# A helical minibinder against a cyclophilin-like domain

The starting design is a 75-residue minibinder set against a cyclophilin-like domain-containing protein from Pseudomonadota.

Target sequence: MKIRLTLGEQVIFASLEDTPSGRDFLSLLPMTLMLEDYNTTEKICDLPRHLSSDKAPKGYAPSAGDITYYAPWGNIAIFYRNFEYSSGLIKLGQIEDNLEGLALTGRIKMQVEAL

Starting design: MSEEELEEALKKVKEFFKKKAKEEGLESLLSEKLADKMVKEFKKIVKKLGVDTVKDVYINAGRHWYPYKKLLLSQ

Predicted complex (target, then binder):
């Protein structure tokens, strides 16, 4: 399931997992996310509602480019660096382009659209 | 992880939340009573997730600071 991410003038592409969580995220699109930097590893933003965690693994170790969801609070976490195992993280998808626009400090406005 | 290990980790989580509040200029919004409530709610989440290492408790604590900061700012 393909999506487009627009960061100012930069357009990058990602794919979503065909899982209950990935389909729920797709159902929210199109949307604009106001991303904040967290821990110098990821950008985070709340979602307007919780996604399904049905049959999701307990957690996992994210890779750079992963689009994830932290189930306990219902926020998106988009990684631009690898991170260690974290309970409560669910992989939603993977960015297929360079991550330089996400590594910028401060808040970032990102438009997300289904293709 | 034993209950004793979890309780010791939760004491450190409380200190971590207090440290983050101080660093971000929110110390006056985080009373001792509110910090205790935050840690109590965090403990429920850790148990529901089945977190079984102290390291993973601390990782989850970091992720919880973001929504807790928003709670403080919404007062």

Structures and outcomes alike are computed rather than measured, with each effect judged by comparing how the predicted interfaces rate.

The binder's third helix makes most of the contacts. Its Asn60, Arg63 and His64 gather around target Tyr70, while His64, Pro67 and Tyr68 lie against target Trp73. Binder Lys55, Arg63 and Lys70 form salt bridges with target Glu84, Glu42 and Asp46, respectively. Alongside, the second helix rests on target Pro72, and the connecting loop reaches target Lys58. Each step alters the best design so far, called the parent sequence, and is compared with it.

## 1. I59R

I59R, in the third helix, is predicted to weaken binding. Binder Ile59 rests against a target loop at Phe83, Glu84 and Ser86. Arginine adds a salt bridge to target Glu84 and a hydrogen bond to the target backbone at Tyr85, but leaves Ser86. The new bonds may not repay the cost of stripping water from a charged group, and isoleucine stays.

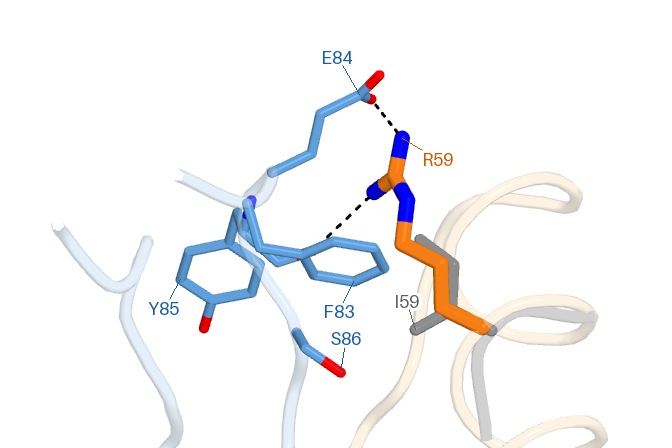
I59R beside target Phe83, Glu84, Tyr85 and Ser86, with the old side chain gray, the new one orange and target residues blue. Each close-up shows one of several predicted models, with close polar atoms joined by dashes; a bond that most other predictions lack is treated as absent in the text.

## 2. L49D

L49D, in the second helix, is predicted to be severely damaging. Binder Leu49 nestles against target Pro72, Ser87 and Gly88. With aspartate, no reliable binding arrangement emerges, so its contacts are unknown. A short, charged side chain probably suits this patch poorly, and leucine is retained.

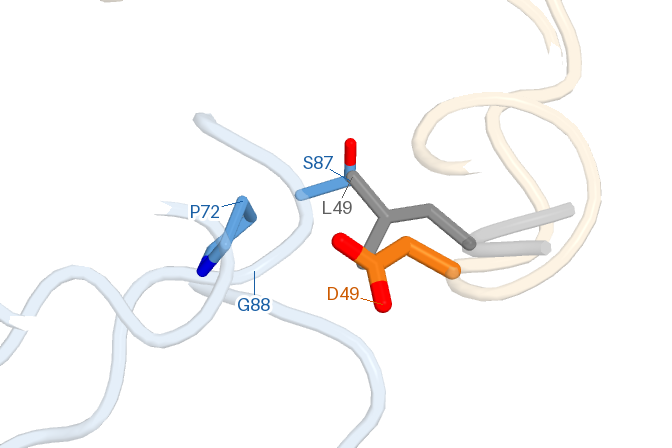
L49D with target Pro72, Ser87 and Gly88.

## 3. H64F

H64F is predicted to be tolerated, but offers no gain and is not kept. Binder His64 lies against target Tyr70 and Trp73 and hydrogen-bonds to both, whereas phenylalanine only grazes Tyr70. Binder Arg63 also loses its bond to target Ser86. New packing and a hydrogen bond between binder Tyr66 and target Glu36 may compensate.

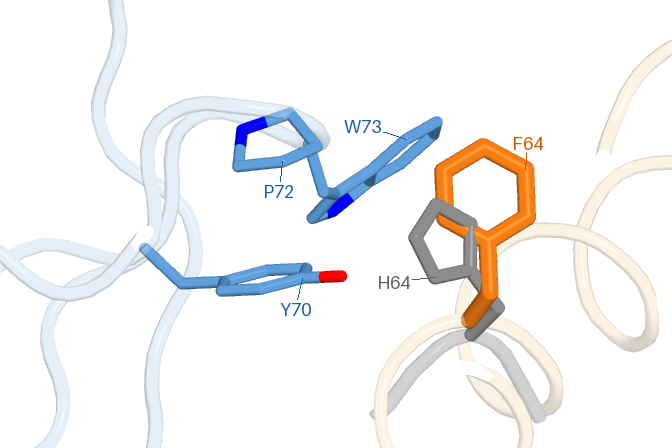
H64F near target Tyr70, Pro72 and Trp73.

## 4. K70N

Predicted binding weakens with K70N, late in the third helix. Lysine's salt bridge to target Asp46 gives way to a glancing contact, and binder Ile59 and Asn60 lose packing against target Phe83 and Tyr70, respectively. Asparagine seems to lack the reach and charge this site favors, so lysine remains.

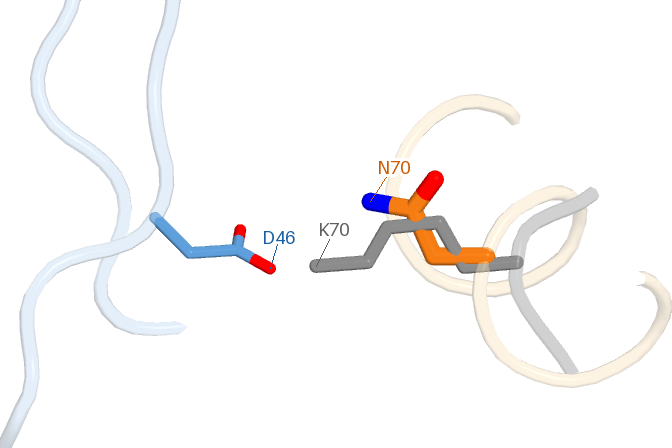
K70N opposite target Asp46.

## 5. L49E

L49E is predicted to be damaging and is discarded. As with aspartate, the binder cannot be placed with confidence. Both acids fare worse than leucine, which suggests that the surface around target Pro72 prefers a nonpolar partner to a carboxylate.

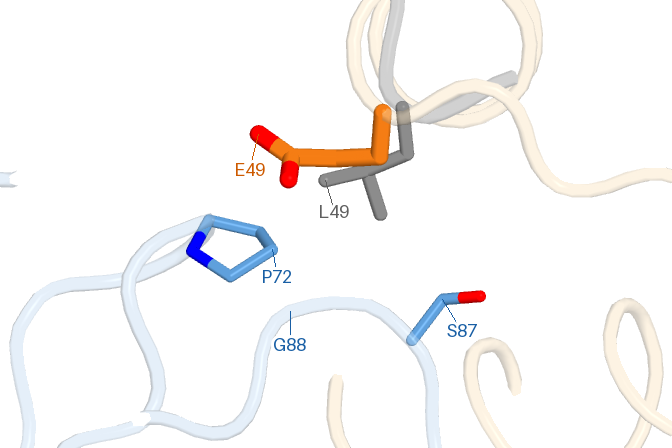
L49E with target Pro72, Ser87 and Gly88.

## 6. G62S

G62S, midway along the third helix, leaves predicted binding about the same. This position hydrogen-bonds to target Tyr38 through its backbone, which serine can do equally well. Nearby gains and losses appear to cancel: binder Arg63, for example, loses its backbone bond to target Tyr38, while binder Tyr66 meets target Trp73 and Asn75. The parent sequence keeps glycine.

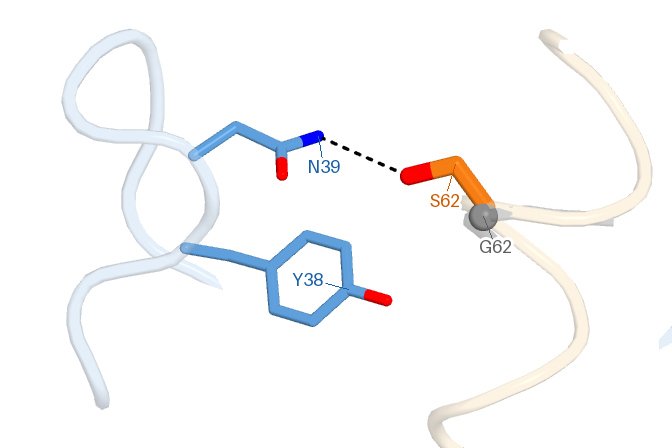
G62S beside target Tyr38 and Asn39.

## 7. P67M

P67M is predicted to strengthen binding and enters the parent sequence. Both residues lean on target Trp73. Binder Tyr66 gains a hydrogen bond to target Glu36, while target Tyr70 loses contact with binder His64 and packing with binder Asn60.

These exchanges do not clearly explain the gain. Proline lacks the amide hydrogen used in helical hydrogen bonding, so removing it may let the third helix settle more favorably.

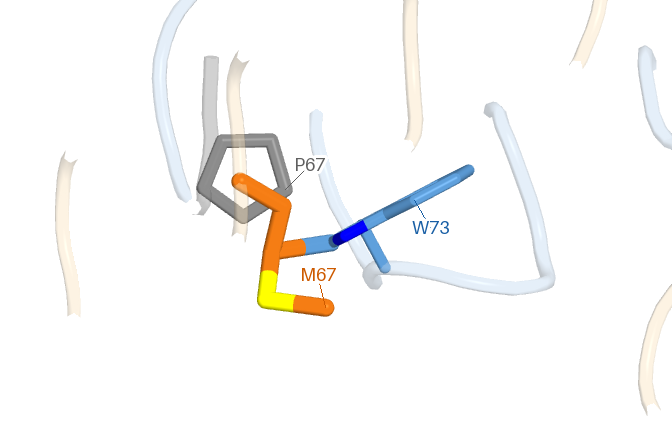
P67M against target Trp73.

## 8. D56L

D56L, early in the third helix, is predicted to weaken binding greatly. Binder Asp56 hydrogen-bonds to both the backbone and side chain of target Ser87. Leucine can do neither and retains only the packing against target Tyr85. Binder Gly50 and Asp52 also lose hold of target Lys58, suggesting that the aspartate helps position the neighboring loop. It stays in place.

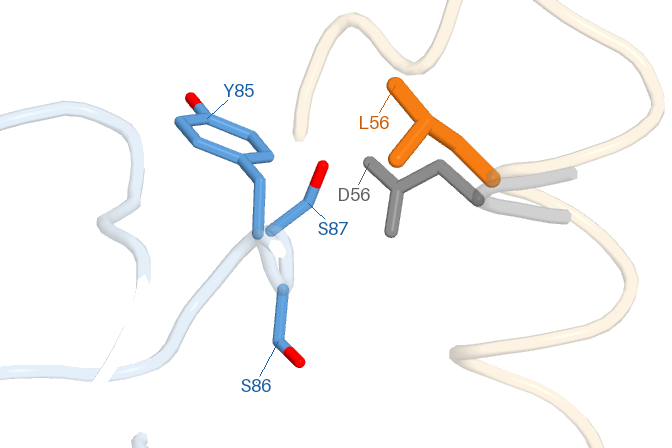
D56L beside target Tyr85, Ser86 and Ser87.

## 9. L49M+G50D

Together, L49M+G50D are predicted to be damaging, and neither is kept. Methionine preserves contact with target Pro72 and Ser87 but not Gly88. In the binder's loop, aspartate maintains glycine's backbone bond to target Lys58. A poorer methionine fit or the loss of glycine's conformational freedom could be responsible, and this step cannot separate the two.

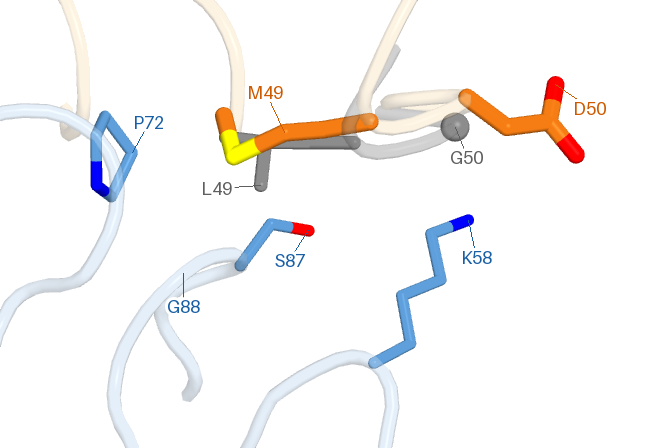
L49M+G50D with target Lys58, Pro72, Ser87 and Gly88.

## 10. N60Q+G62I

Weaker binding is predicted for N60Q+G62I, so the parent sequence stands. The longer glutamine keeps the hydrogen bond to target Tyr70 and adds bonds to target Ser86 and the Ser87 backbone. Isoleucine retains the backbone bond to target Tyr38, but binder Arg63 loses its own, and binder Asp56 no longer sits snugly on target Ser87. A branched side chain may disturb the seating of the helix, although neither substitution is tested alone.

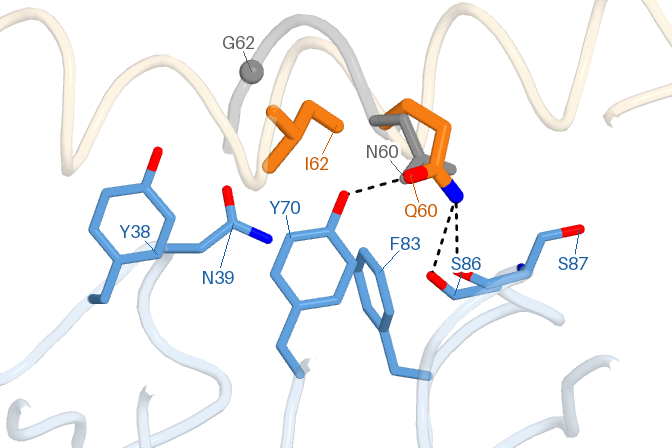
N60Q+G62I among target Tyr38, Tyr70, Ser86 and Ser87.

## 11. H64S

H64S is predicted to be neutral and is not adopted. In the current parent sequence, binder His64 has no persistent partner. Serine touches and hydrogen-bonds to target Trp73, which binder Ile45 and Tyr68 now also reach. The added contacts bring no evident benefit.

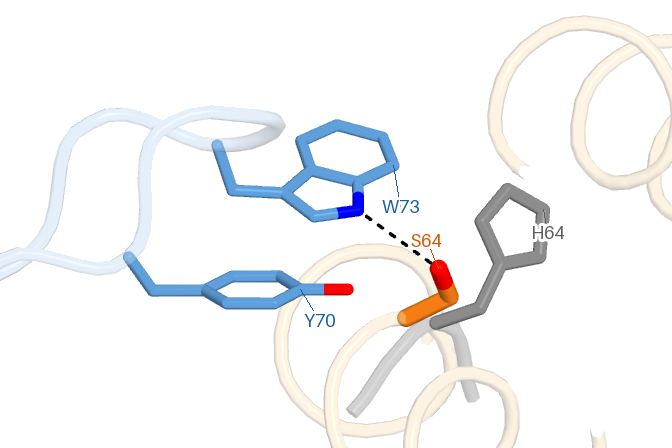
H64S near target Tyr70 and Trp73.

## 12. M67N

M67N is predicted to be advantageous and is carried forward. Asparagine lies against target Trp73 as methionine does, while binder Asn60 regains packing with target Tyr70 and binder Tyr68 with target Trp73. A smaller residue may let its neighbors approach the target without bringing back proline's backbone constraint.

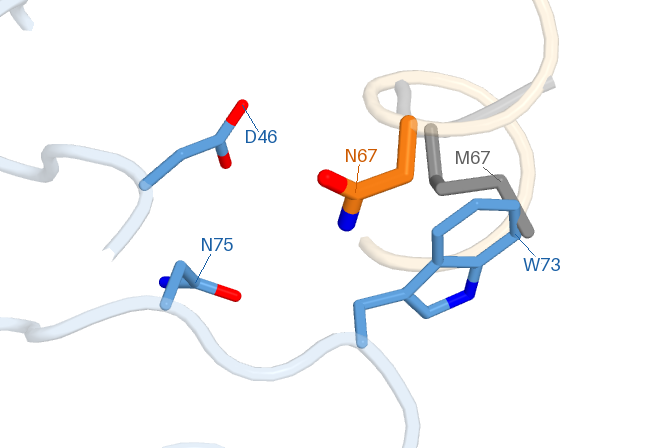
M67N with target Asp46, Trp73 and Asn75.

## 13. E32D

E32D, in the second helix, makes no appreciable difference to predicted binding. Neither acid has a lasting contact with the target, and the charge is conserved, which probably explains the result. Glutamate is retained.

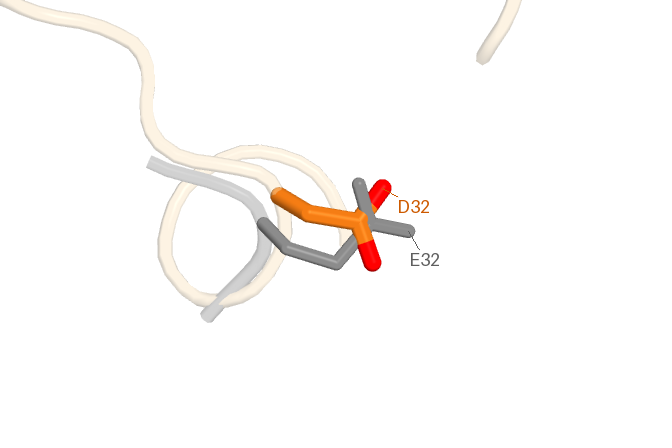
E32D, with no target residue close enough to be drawn.

## 14. N67S

N67S is predicted to be tolerated. Serine maintains the contact with target Trp73, consistent with a preference for a compact residue other than proline and no particular need for an amide. With nothing gained, asparagine stays.

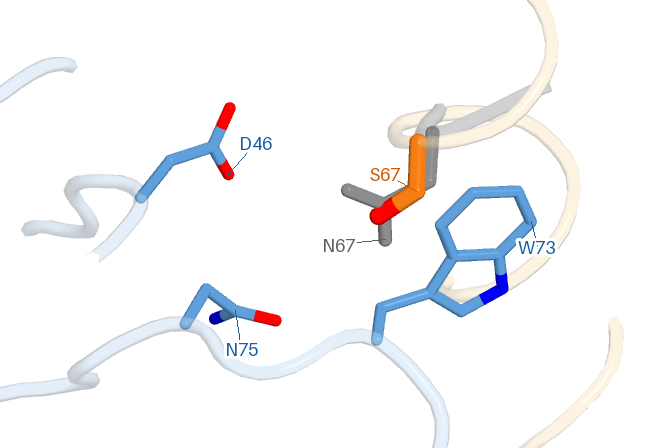
N67S with target Asp46, Trp73 and Asn75.

## 15. L49F+Y66R

A large loss of predicted binding follows L49F+Y66R, and both are dropped. Phenylalanine contacts target Ala71 and Pro72 but leaves Ser87 and Gly88. Arginine keeps tyrosine's packing against target Tyr38 and Ile44 and turns the hydrogen bond with target Glu36 into a salt bridge. Binder His64 meanwhile shifts from target Trp73 to Tyr70. Either the bulkier ring or the new charge could be unsettling the fit.

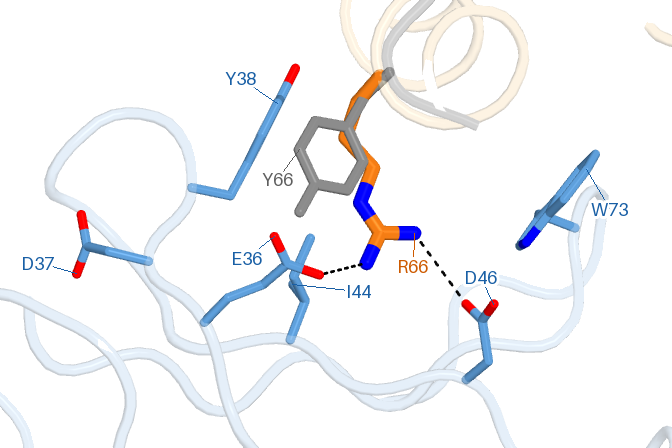
Y66R near target Glu36, Tyr38 and Ile44.

## 16. G62W+R63M

G62W+R63M is predicted to be severely damaging and is set aside. Tryptophan keeps the backbone bond to target Tyr38 and reaches target Asn39. Methionine still touches target Tyr70, but gives up arginine's salt bridge to target Glu42 and its contacts with Tyr38. Losing that network is a plausible cause, though the bulk of tryptophan may also contribute.

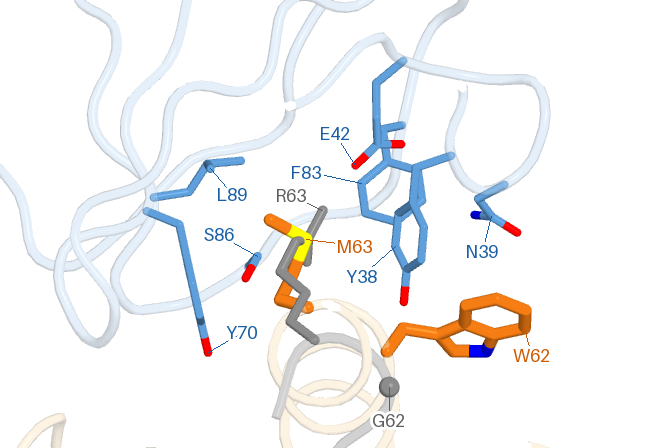
G62W+R63M among target Tyr38, Asn39, Glu42 and Tyr70.

## 17. L71I

With L71I, near the end of the third helix, predicted binding is essentially unchanged. Both isomers rest against target Trp73, so this contact seems indifferent to where the side chain branches. Leucine remains.

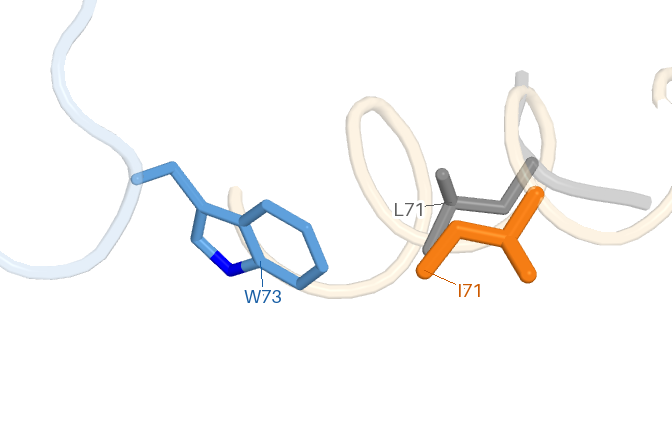
L71I against target Trp73.

## 18. N60Q+H64F

N60Q+H64F is predicted to strengthen binding, and both substitutions are kept. Glutamine preserves asparagine's hydrogen bonds to target Tyr70 and the Ser87 backbone and adds one to target Ser86, although packing with Tyr70 is lost. Phenylalanine lies against target Trp73 without histidine's hydrogen bond.

In earlier parent sequences, H64F alone is predicted to be neutral and N60Q with G62I damaging. The gain here could therefore reflect glutamine's longer reach, cooperation within the pair, or the presence of binder Asn67.

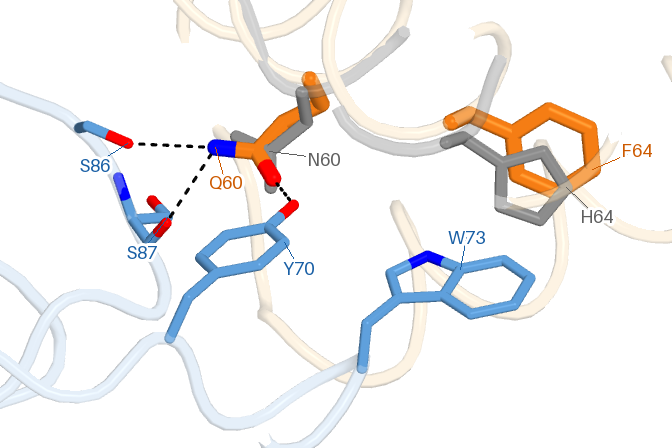
N60Q+H64F with target Tyr70, Trp73, Ser86 and Ser87.

## What the target asks of a binder

The best design carries N60Q+H64F+P67N and is predicted to bind far better than the starting design, with a confidently modelled interface.

Final design: MSEEELEEALKKVKEFFKKKAKEEGLESLLSEKLADKMVKEFKKIVKKLGVDTVKDVYIQAGRFWYNYKKLLLSQ

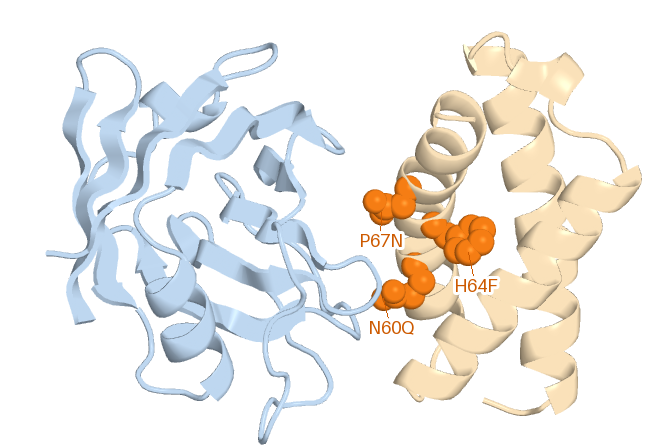
The final complex, with the target pale blue, the binder pale orange and side chains that differ from the start as orange spheres.

The predictions favor a third helix whose polar groups match specific partners: binder Asp56 for target Ser87, binder Lys70 for target Asp46, and probably binder Arg63, altered only in a pair, for target Glu42. They also favor aliphatic side chains at binder positions 49 and 59, facing target Pro72 and Phe83, respectively.

Beside target Trp73, binder position 67 does best with a compact asparagine or serine, and position 71 accepts leucine or isoleucine. Position 64 tolerates varied side chains, with the best result pairing phenylalanine there with glutamine at position 60.

The predictions disfavor acids at binder position 49, leucine at 56, arginine at 59, proline at 67 and asparagine at 70. Glycine or serine is the safer choice at 62, since bulkier residues appear only in pairs predicted to be damaging. An added salt bridge or hydrogen bond does not by itself ensure stronger predicted binding, and has to be weighed against what the rest of the interface gives up.